Our target is 30S ribosomal protein S4 from the DPANN group.

Here is its sequence: MKRQHKQYSKPKRPFDKPRIDEEAKVKEEFGLKNKKEIWRAESQIKVIRERAKKLIPASPEDQKALFNRLKKAGFDVDSIADVLSLNKNDYLNRRLQTIIFRKKLASTPKGARQLITHKKVLVNGNVVNSPSYLVPLELENQISLKKGKPVEVKKEIKQAPEAN

And here is the minibinder we start from: GREELMEVLIEAVRIISEYIKDPYAQPFVELVKAQKGKEALKVVIAYYEMVKEDHGIDDKEVRKRLKELLKKAKKLVEEEEKNQ

Here is the predicted structure of the unmutated complex.
Amino acid sequence: MKRQHKQYSKPKRPFDKPRIDEEAKVKEEFGLKNKKEIWRAESQIKVIRERAKKLIPASPEDQKALFNRLKKAGFDVDSIADVLSLNKNDYLNRRLQTIIFRKKLASTPKGARQLITHKKVLVNGNVVNSPSYLVPLELENQISLKKGKPVEVKKEIKQAPEAN
Amino acid sequence: GREELMEVLIEAVRIISEYIKDPYAQPFVELVKAQKGKEALKVVIAYYEMVKEDHGIDDKEVRKRLKELLKKAKKLVEEEEKNQ
């Protein structure tokens, strides 16, 4: 076994106070379980940026394929520079937990995490119980909560009558 | 103008790439040369911020020099936009 594949890399400088303070802010902002989730996001965005670096001398078709794949994942990129500008926060913004919170389906990021882990969240009709699930752009508007009690409306519709 | 902006941006790329011993230094130089002024600046800023996040830039002289180069490059781009 020549190498061990990891979902994240530990920081090079474990006692770097500015980094530690920033990580605490990110953890609280995104309602993350632990700092490993930050390190995972950093590692994943590093992989994405390395892919873009390797494509600098490649054909425009190969570059466009990367941009299209990232657009489907919800990253707004049209150039190598755009991809290189992505950071861990951009990655964290694609988490189901973050999207649930931003869509106001939960009042806090930790509340969003709880809904997801308790299997209360549907994506395109399917239960997703992973807060770290990266929501594809096409499914972003297909997120809903399991409801115990639907709202029944017997009241009149307040739209204007249709004109001829 | 444009030659001065490109010299500043290439110098910044060189300093960054040497600091982290980036094997993609030359591809970055060629990417910057292939861009228009504002887009070239965007590439270099993205590279700087990426390296700062991923590796850190602890050497105060290197950090200061890069900030000076990027500040100068931003001014040159702003001057180019005023000529429109």

Every structure and binding outcome that follows is computed, and none is measured.

We begin with Phe28→Gln/Asp54→Glu. The binder's Phe28, in helix 2, rests against the target's Lys53, Ile56 and Leu84, while its Asp54, in helix 3, forms a salt bridge with the target's Arg49. According to the prediction, this design binds far worse than the parent, our name for the best design so far. It has no reliable placement on the target, so we have no new contacts to read. A polar glutamine may cover that greasy patch poorly, but the longer acid could also matter.

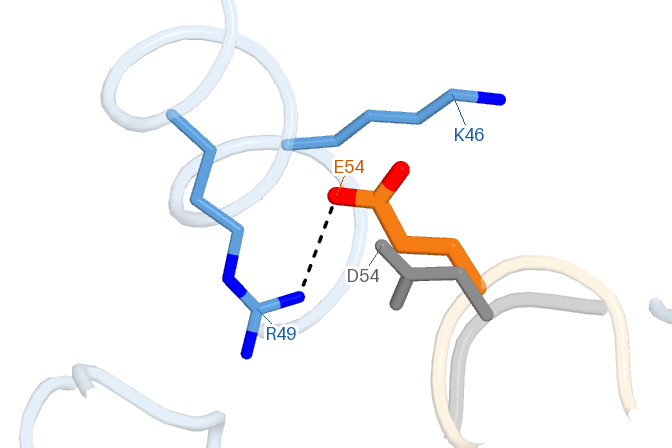
Asp54→Glu is shown with the target's Lys46 and Arg49, with the old side chain gray, the new one orange and target residues blue. The close-ups each come from a single predicted structure, whose polar contacts are dashed; a bond that most other predictions lack is treated as absent in the text.

Now take Asp22→Leu/Phe28→His/Met50→Lys. The binder's Asp22, in a loop, pairs with the target's Lys53, which binder Phe28 also touches, and Met50 in helix 3 lies against the target's Arg49. In the model, these replacements appear to impair binding severely. No dependable complex emerges. Plausibly, losing a salt bridge, making the ring polar and setting a positive charge beside an arginine all contribute.

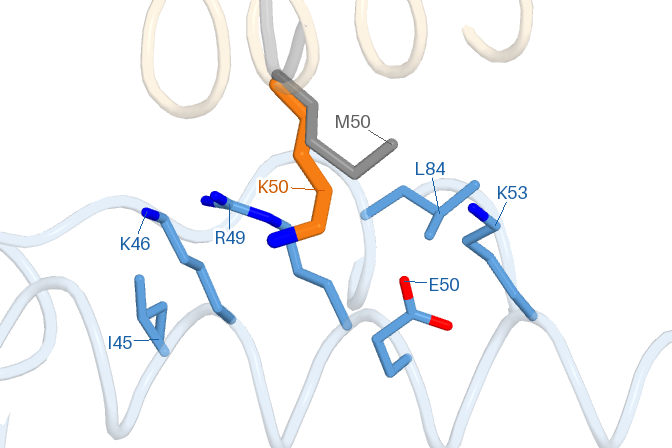
Met50→Lys is laid onto the parent's pose, among the target's Lys46, Arg49, Glu50, Lys53 and Leu84.

Next, the binder is altered by Leu31→Met/Ala46→Glu/Asp58→Tyr. Leu31 in helix 2 touches the target's Ile56 and Ile80, Ala46 in helix 3 meets the target's Leu84, and the binder's loop residue Asp58 pairs with the target's Arg13. The predicted grip loosens greatly, and the binder's position becomes uncertain. Pressing a charged glutamate against a leucine is probably costly, though we cannot separate that from the other changes.

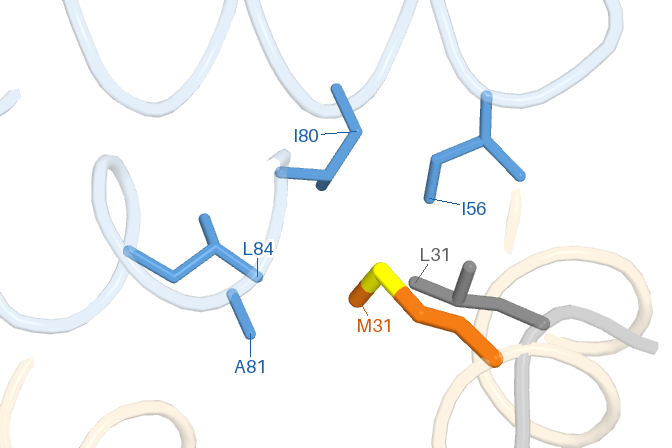
Leu31→Met appears with the target's Ile56, Ile80, Ala81 and Leu84.

Consider Glu49→Lys/Glu53→Ala/Lys71→Glu. The binder's Glu53, in helix 3, makes a salt bridge with the target's Arg49 but also sits near the like charge of the target's Glu42. Its Glu49 in the same helix and Lys71 in helix 4 make no lasting contact. The computed verdict is a gain in binding, and this design becomes the parent. The new Ala53 only grazes the target's Arg49, and the other two positions stay out of contact. Relief from repulsion may outweigh the lost salt bridge, but no single replacement can claim the credit.

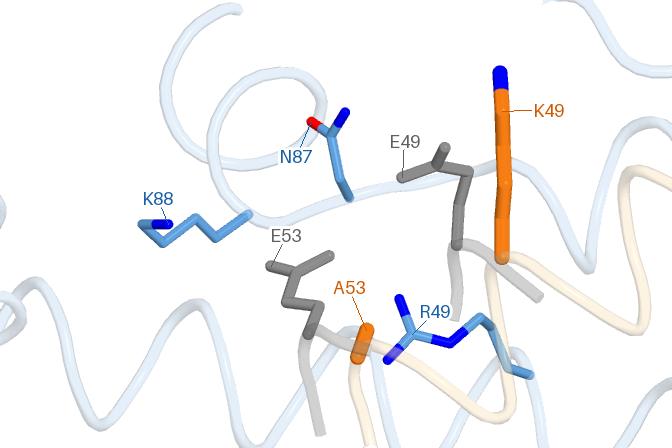
Glu53→Ala/Glu49→Lys is shown with the target's Arg49, Asn87 and Lys88.

From this parent comes Asp22→Ala/Phe28→Ala/Ala53→Ile. The binder's Asp22 pairs with the target's Lys53, its Phe28 covers the target's Lys53, Ile56 and Leu84, and its Ala53 brushes the target's Arg49. With these replacements in place, predicted binding falls. The binder sits differently: both new alanines are out of contact, while Ile53 leans on the target's Arg49 and Leu84. That new packing apparently cannot repay the loss of the ring and the salt bridge.

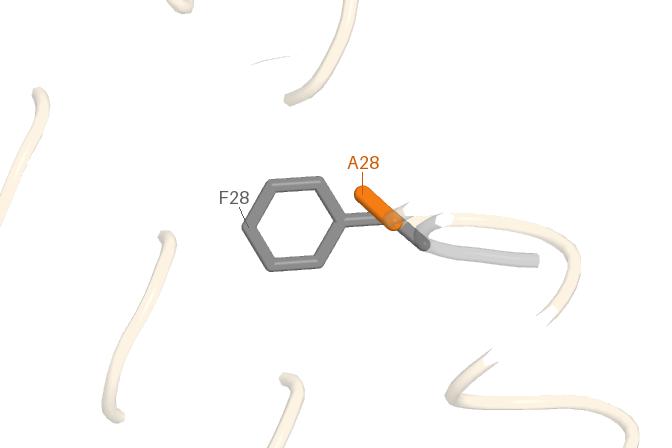
Phe28→Ala is shown with the parent laid onto the new pose, and no target residue is near enough to draw.

Ala46→Gly/His55→Tyr changes helix 3. In the current parent, Ala46 touches the target's Ala81, and His55 has no steady partner. Relative to that parent, the modelled association strengthens, so we carry both replacements forward. Gly46 lightly brushes the target's Ala81, Leu84 and Ser85, and Tyr55 just reaches the target's Glu50. Their neighbours adjust too: binder Lys49 now meets the target's Ser85, and binder Met50 trades the target's Leu84 for its Glu50. Removing a methyl group may let the helix settle more snugly, although the tyrosine could contribute as well.

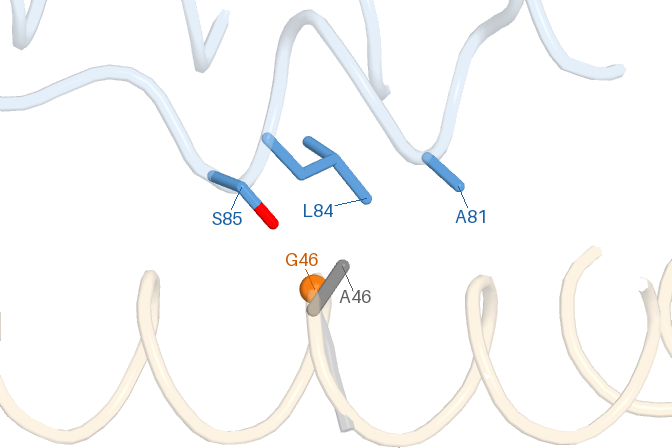
Ala46→Gly faces the target's Ala81, Leu84 and Ser85.

We turn to Leu31→Phe/Val43→Ile/Met50→His. The binder's Leu31 sits on the target's Ile56 and Ile80, its Val43 in helix 3 on the target's Ala81, and its Met50 across the target's Arg49, Glu50 and Lys53. The prediction has this design binding far worse than the parent, with no trustworthy arrangement of the two proteins. Each new side chain is larger or stiffer, so crowding is a reasonable guess.

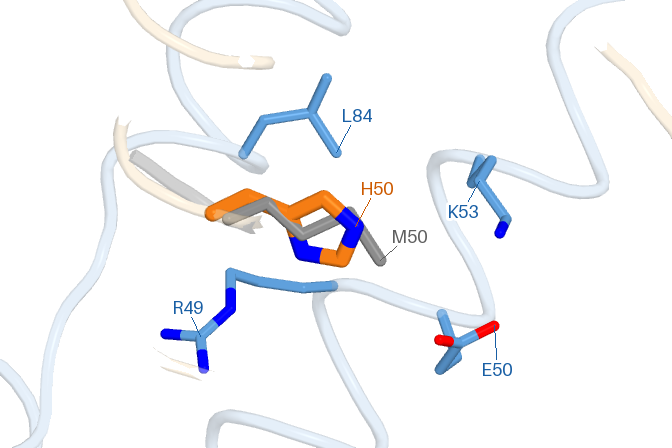
Met50→His is overlaid on the parent's pose beside the target's Arg49, Glu50, Lys53 and Leu84.

What about Ser17→Ala/Gly37→Ala/Met50→Tyr? Ser17 in helix 1 and Gly37 in helix 3 have no regular contact with the target, whereas Met50 spans the target's Arg49, Glu50 and Lys53. The combination appears to weaken computed binding greatly. Yet the tyrosine lies against the target's Arg49, Lys53 and Leu84, and hydrogen-bonds to its Glu50 and Lys53. These contacts look favourable and do not explain the loss.

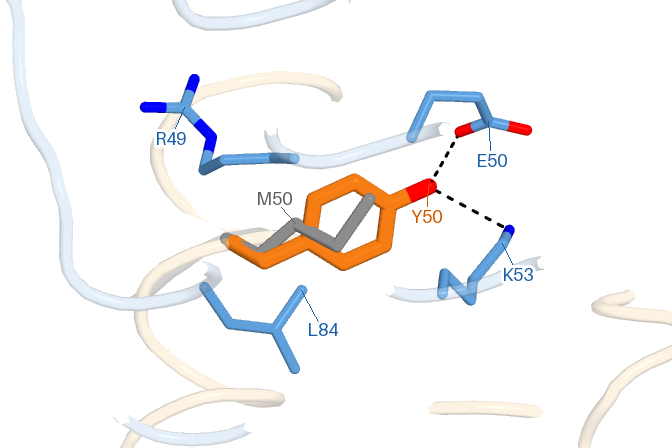
Met50→Tyr is drawn with the target's Arg49, Glu50, Lys53 and Leu84.

The binder now takes Met50→Tyr/Arg63→Glu, changing that same interface methionine along with an arginine in helix 4 that has no steady target contact. Its modelled hold becomes much looser. The tyrosine makes the same contacts as before, while binder Asp22 loses its packing against the target's Lys53, and binder Lys49 its packing against the target's Ser85. Two large losses with different companions cast suspicion on the tyrosine, though it is never tested alone. Perhaps its rigid ring fits less well than a flexible methionine.

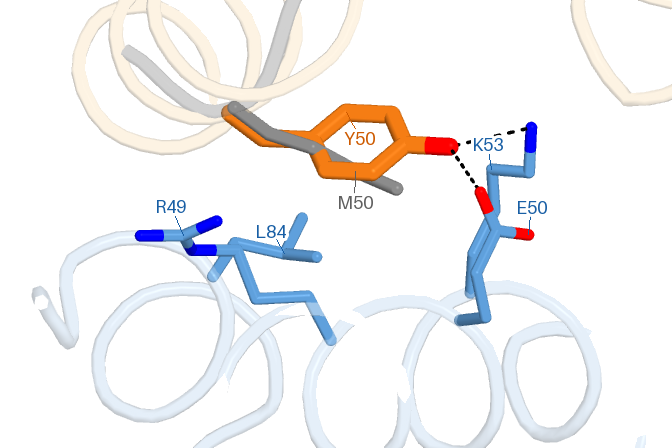
Met50→Tyr in this design sits among the target's Arg49, Glu50, Lys53 and Leu84.

Look at Leu31→Asn/Lys49→Gln/Asp54→Glu. The binder's Leu31 covers the target's Ile56 and Ile80, and its Lys49 touches the target's Ser85. Its Asp54 rests on the target's Lys46 and pairs with the target's Arg49, close to the like-charged target Glu50. The predicted result is a large loss of binding, with no convincing docked structure. Asparagine is probably a poor partner for isoleucines. Asp54→Glu has now appeared in two losing designs, but each time alongside the removal of a hydrophobic contact, so its own effect is unclear.

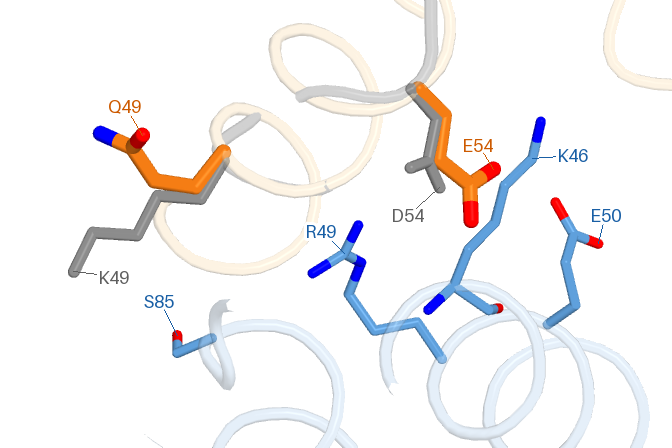
Asp54→Glu/Lys49→Gln is placed on the parent's pose with the target's Lys46, Arg49, Glu50 and Ser85.

In Pro27→Lys/Met50→Ile, the binder gives up a helix 2 proline that touches the target's Ile56, and the methionine lying over the target's Arg49, Glu50 and Lys53. With this pair in place, expected binding drops steeply, and the model cannot place the binder with confidence. Lysine may be unwelcome on a hydrophobic spot near the target's own lysines, and branched isoleucine may lack methionine's reach.

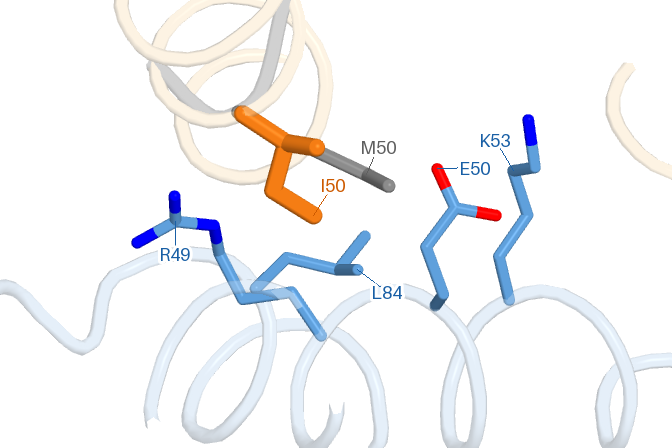
Met50→Ile is laid onto the parent's pose near the target's Arg49, Glu50, Lys53 and Leu84.

Val43→Arg/Ala53→Leu/Tyr55→Asn falls entirely within helix 3. There, Val43 rests on the target's Ala81, while Ala53 and Tyr55 skim the target's Arg49 and Glu50, respectively. Compared with the parent, the computed association is much weaker, and the binding geometry is unresolved. A long, charged arginine seems ill suited to a small nonpolar contact, although either companion could share the blame.

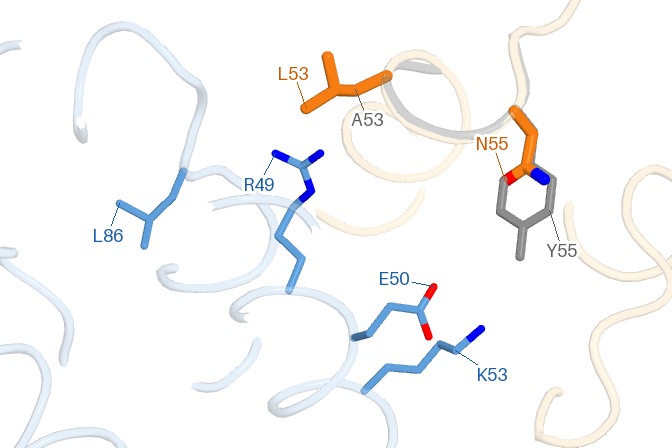
Tyr55→Asn/Ala53→Leu is overlaid on the parent's pose with the target's Arg49, Glu50, Lys53 and Leu86.

Then there is Tyr24→Phe/Leu31→Ser/Met50→Ala. The binder's loop residue Tyr24 lies along the target's Lys53, Lys54 and Pro57. Its Leu31 covers the target's Ile56 and Ile80, and its Met50 the target's Arg49, Glu50 and Lys53. By the prediction, this design binds much more weakly than the parent, and no clear complex forms in the model. Shortening both leucine and methionine probably strips away buried surface, which leaves us unable to judge the tyrosine's hydroxyl.

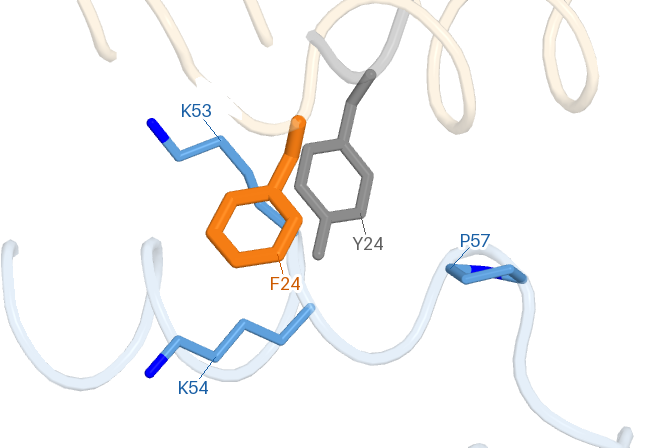
Tyr24→Phe is seen with the target's Lys53, Lys54 and Pro57.

Gly46→Lys/Ala53→Pro replaces residues that make only light contact from helix 3: Gly46 with the target's Ala81, Leu84 and Ser85, and Ala53 with the target's Arg49. The pair appears to damage predicted binding badly, leaving no credible pose. Lysine may find no room where glycine approaches the target, and proline, which lacks a backbone hydrogen-bond donor, may disrupt the helix.

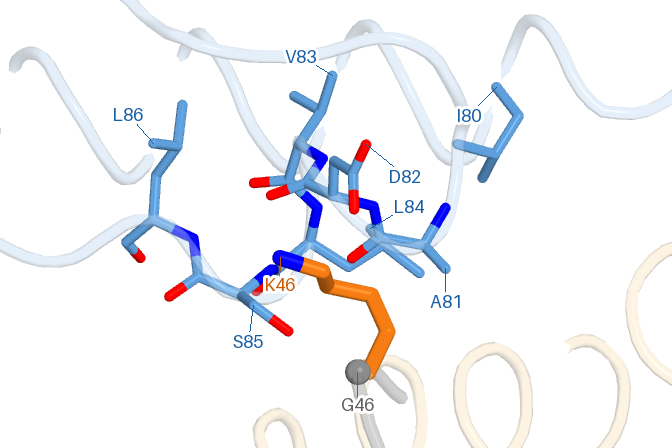
Gly46→Lys is set on the parent's pose beside the target's stretch from Ile80 to Leu86.

Now the binder is changed by Asp22→Lys/Pro23→Glu/Lys33→Arg. Its Asp22 holds the salt bridge to the target's Lys53, while Pro23 in the same loop and Lys33 in helix 2 make no persistent contact. The predicted grip slackens sharply, and where the binder sits is left in doubt. Reversing the charge likely turns attraction into repulsion, and losing the proline may also loosen the loop.

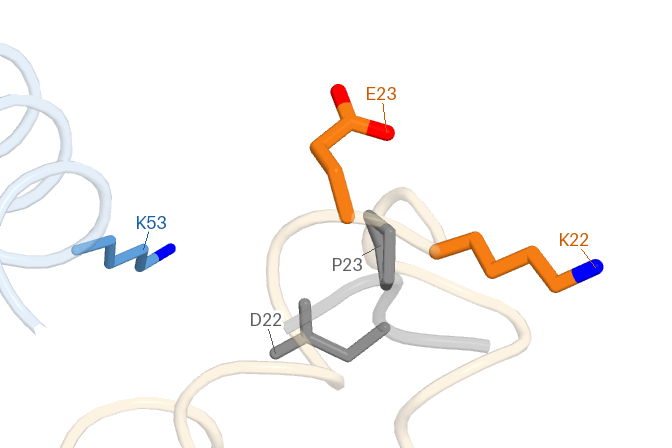
Asp22→Lys/Pro23→Glu is shown with the target's Lys53.

So the best design overall carries Glu49→Lys/Glu53→Ala/Lys71→Glu together with Ala46→Gly/His55→Tyr. It is predicted to bind far better than the starting design, and its interface is modelled with confidence.

Here is its sequence: GREELMEVLIEAVRIISEYIKDPYAQPFVELVKAQKGKEALKVVIGYYKMVKADYGIDDKEVRKRLKELLEKAKKLVEEEEKNQ

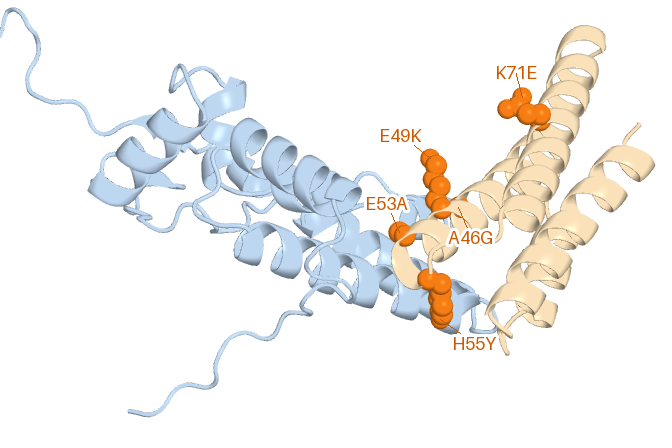
The whole final complex has the target in pale blue and the binder in pale orange, with side chains that differ from the start as orange spheres.

What, then, does this target want? The predictions favour a hydrophobic face on the binder, with Pro27, Phe28 and Leu31 covering the target's Ile56, Ile80 and Leu84, and a compact Val43 on the target's Ala81. They favour an aromatic ring at binder position 24, along the target's Lys53, Lys54 and Pro57, and a flexible methionine at 50, across the target's Arg49, Glu50 and Lys53. Aspartates at binder positions 22 and 54 answer the positive charges of the target's Lys53 and Arg49. Helix 3 fares best with small residues at 46 and 53, in a design that also has tyrosine at 55 and Lys49 against the target's Ser85.

The predictions argue against making the hydrophobic face polar, putting long charged side chains at binder positions 43 or 46, removing the acid at 22, or placing proline at 53. They also discourage replacing Met50, even to gain hydrogen bonds. Because every design changes several residues at once, each of these preferences remains an inference.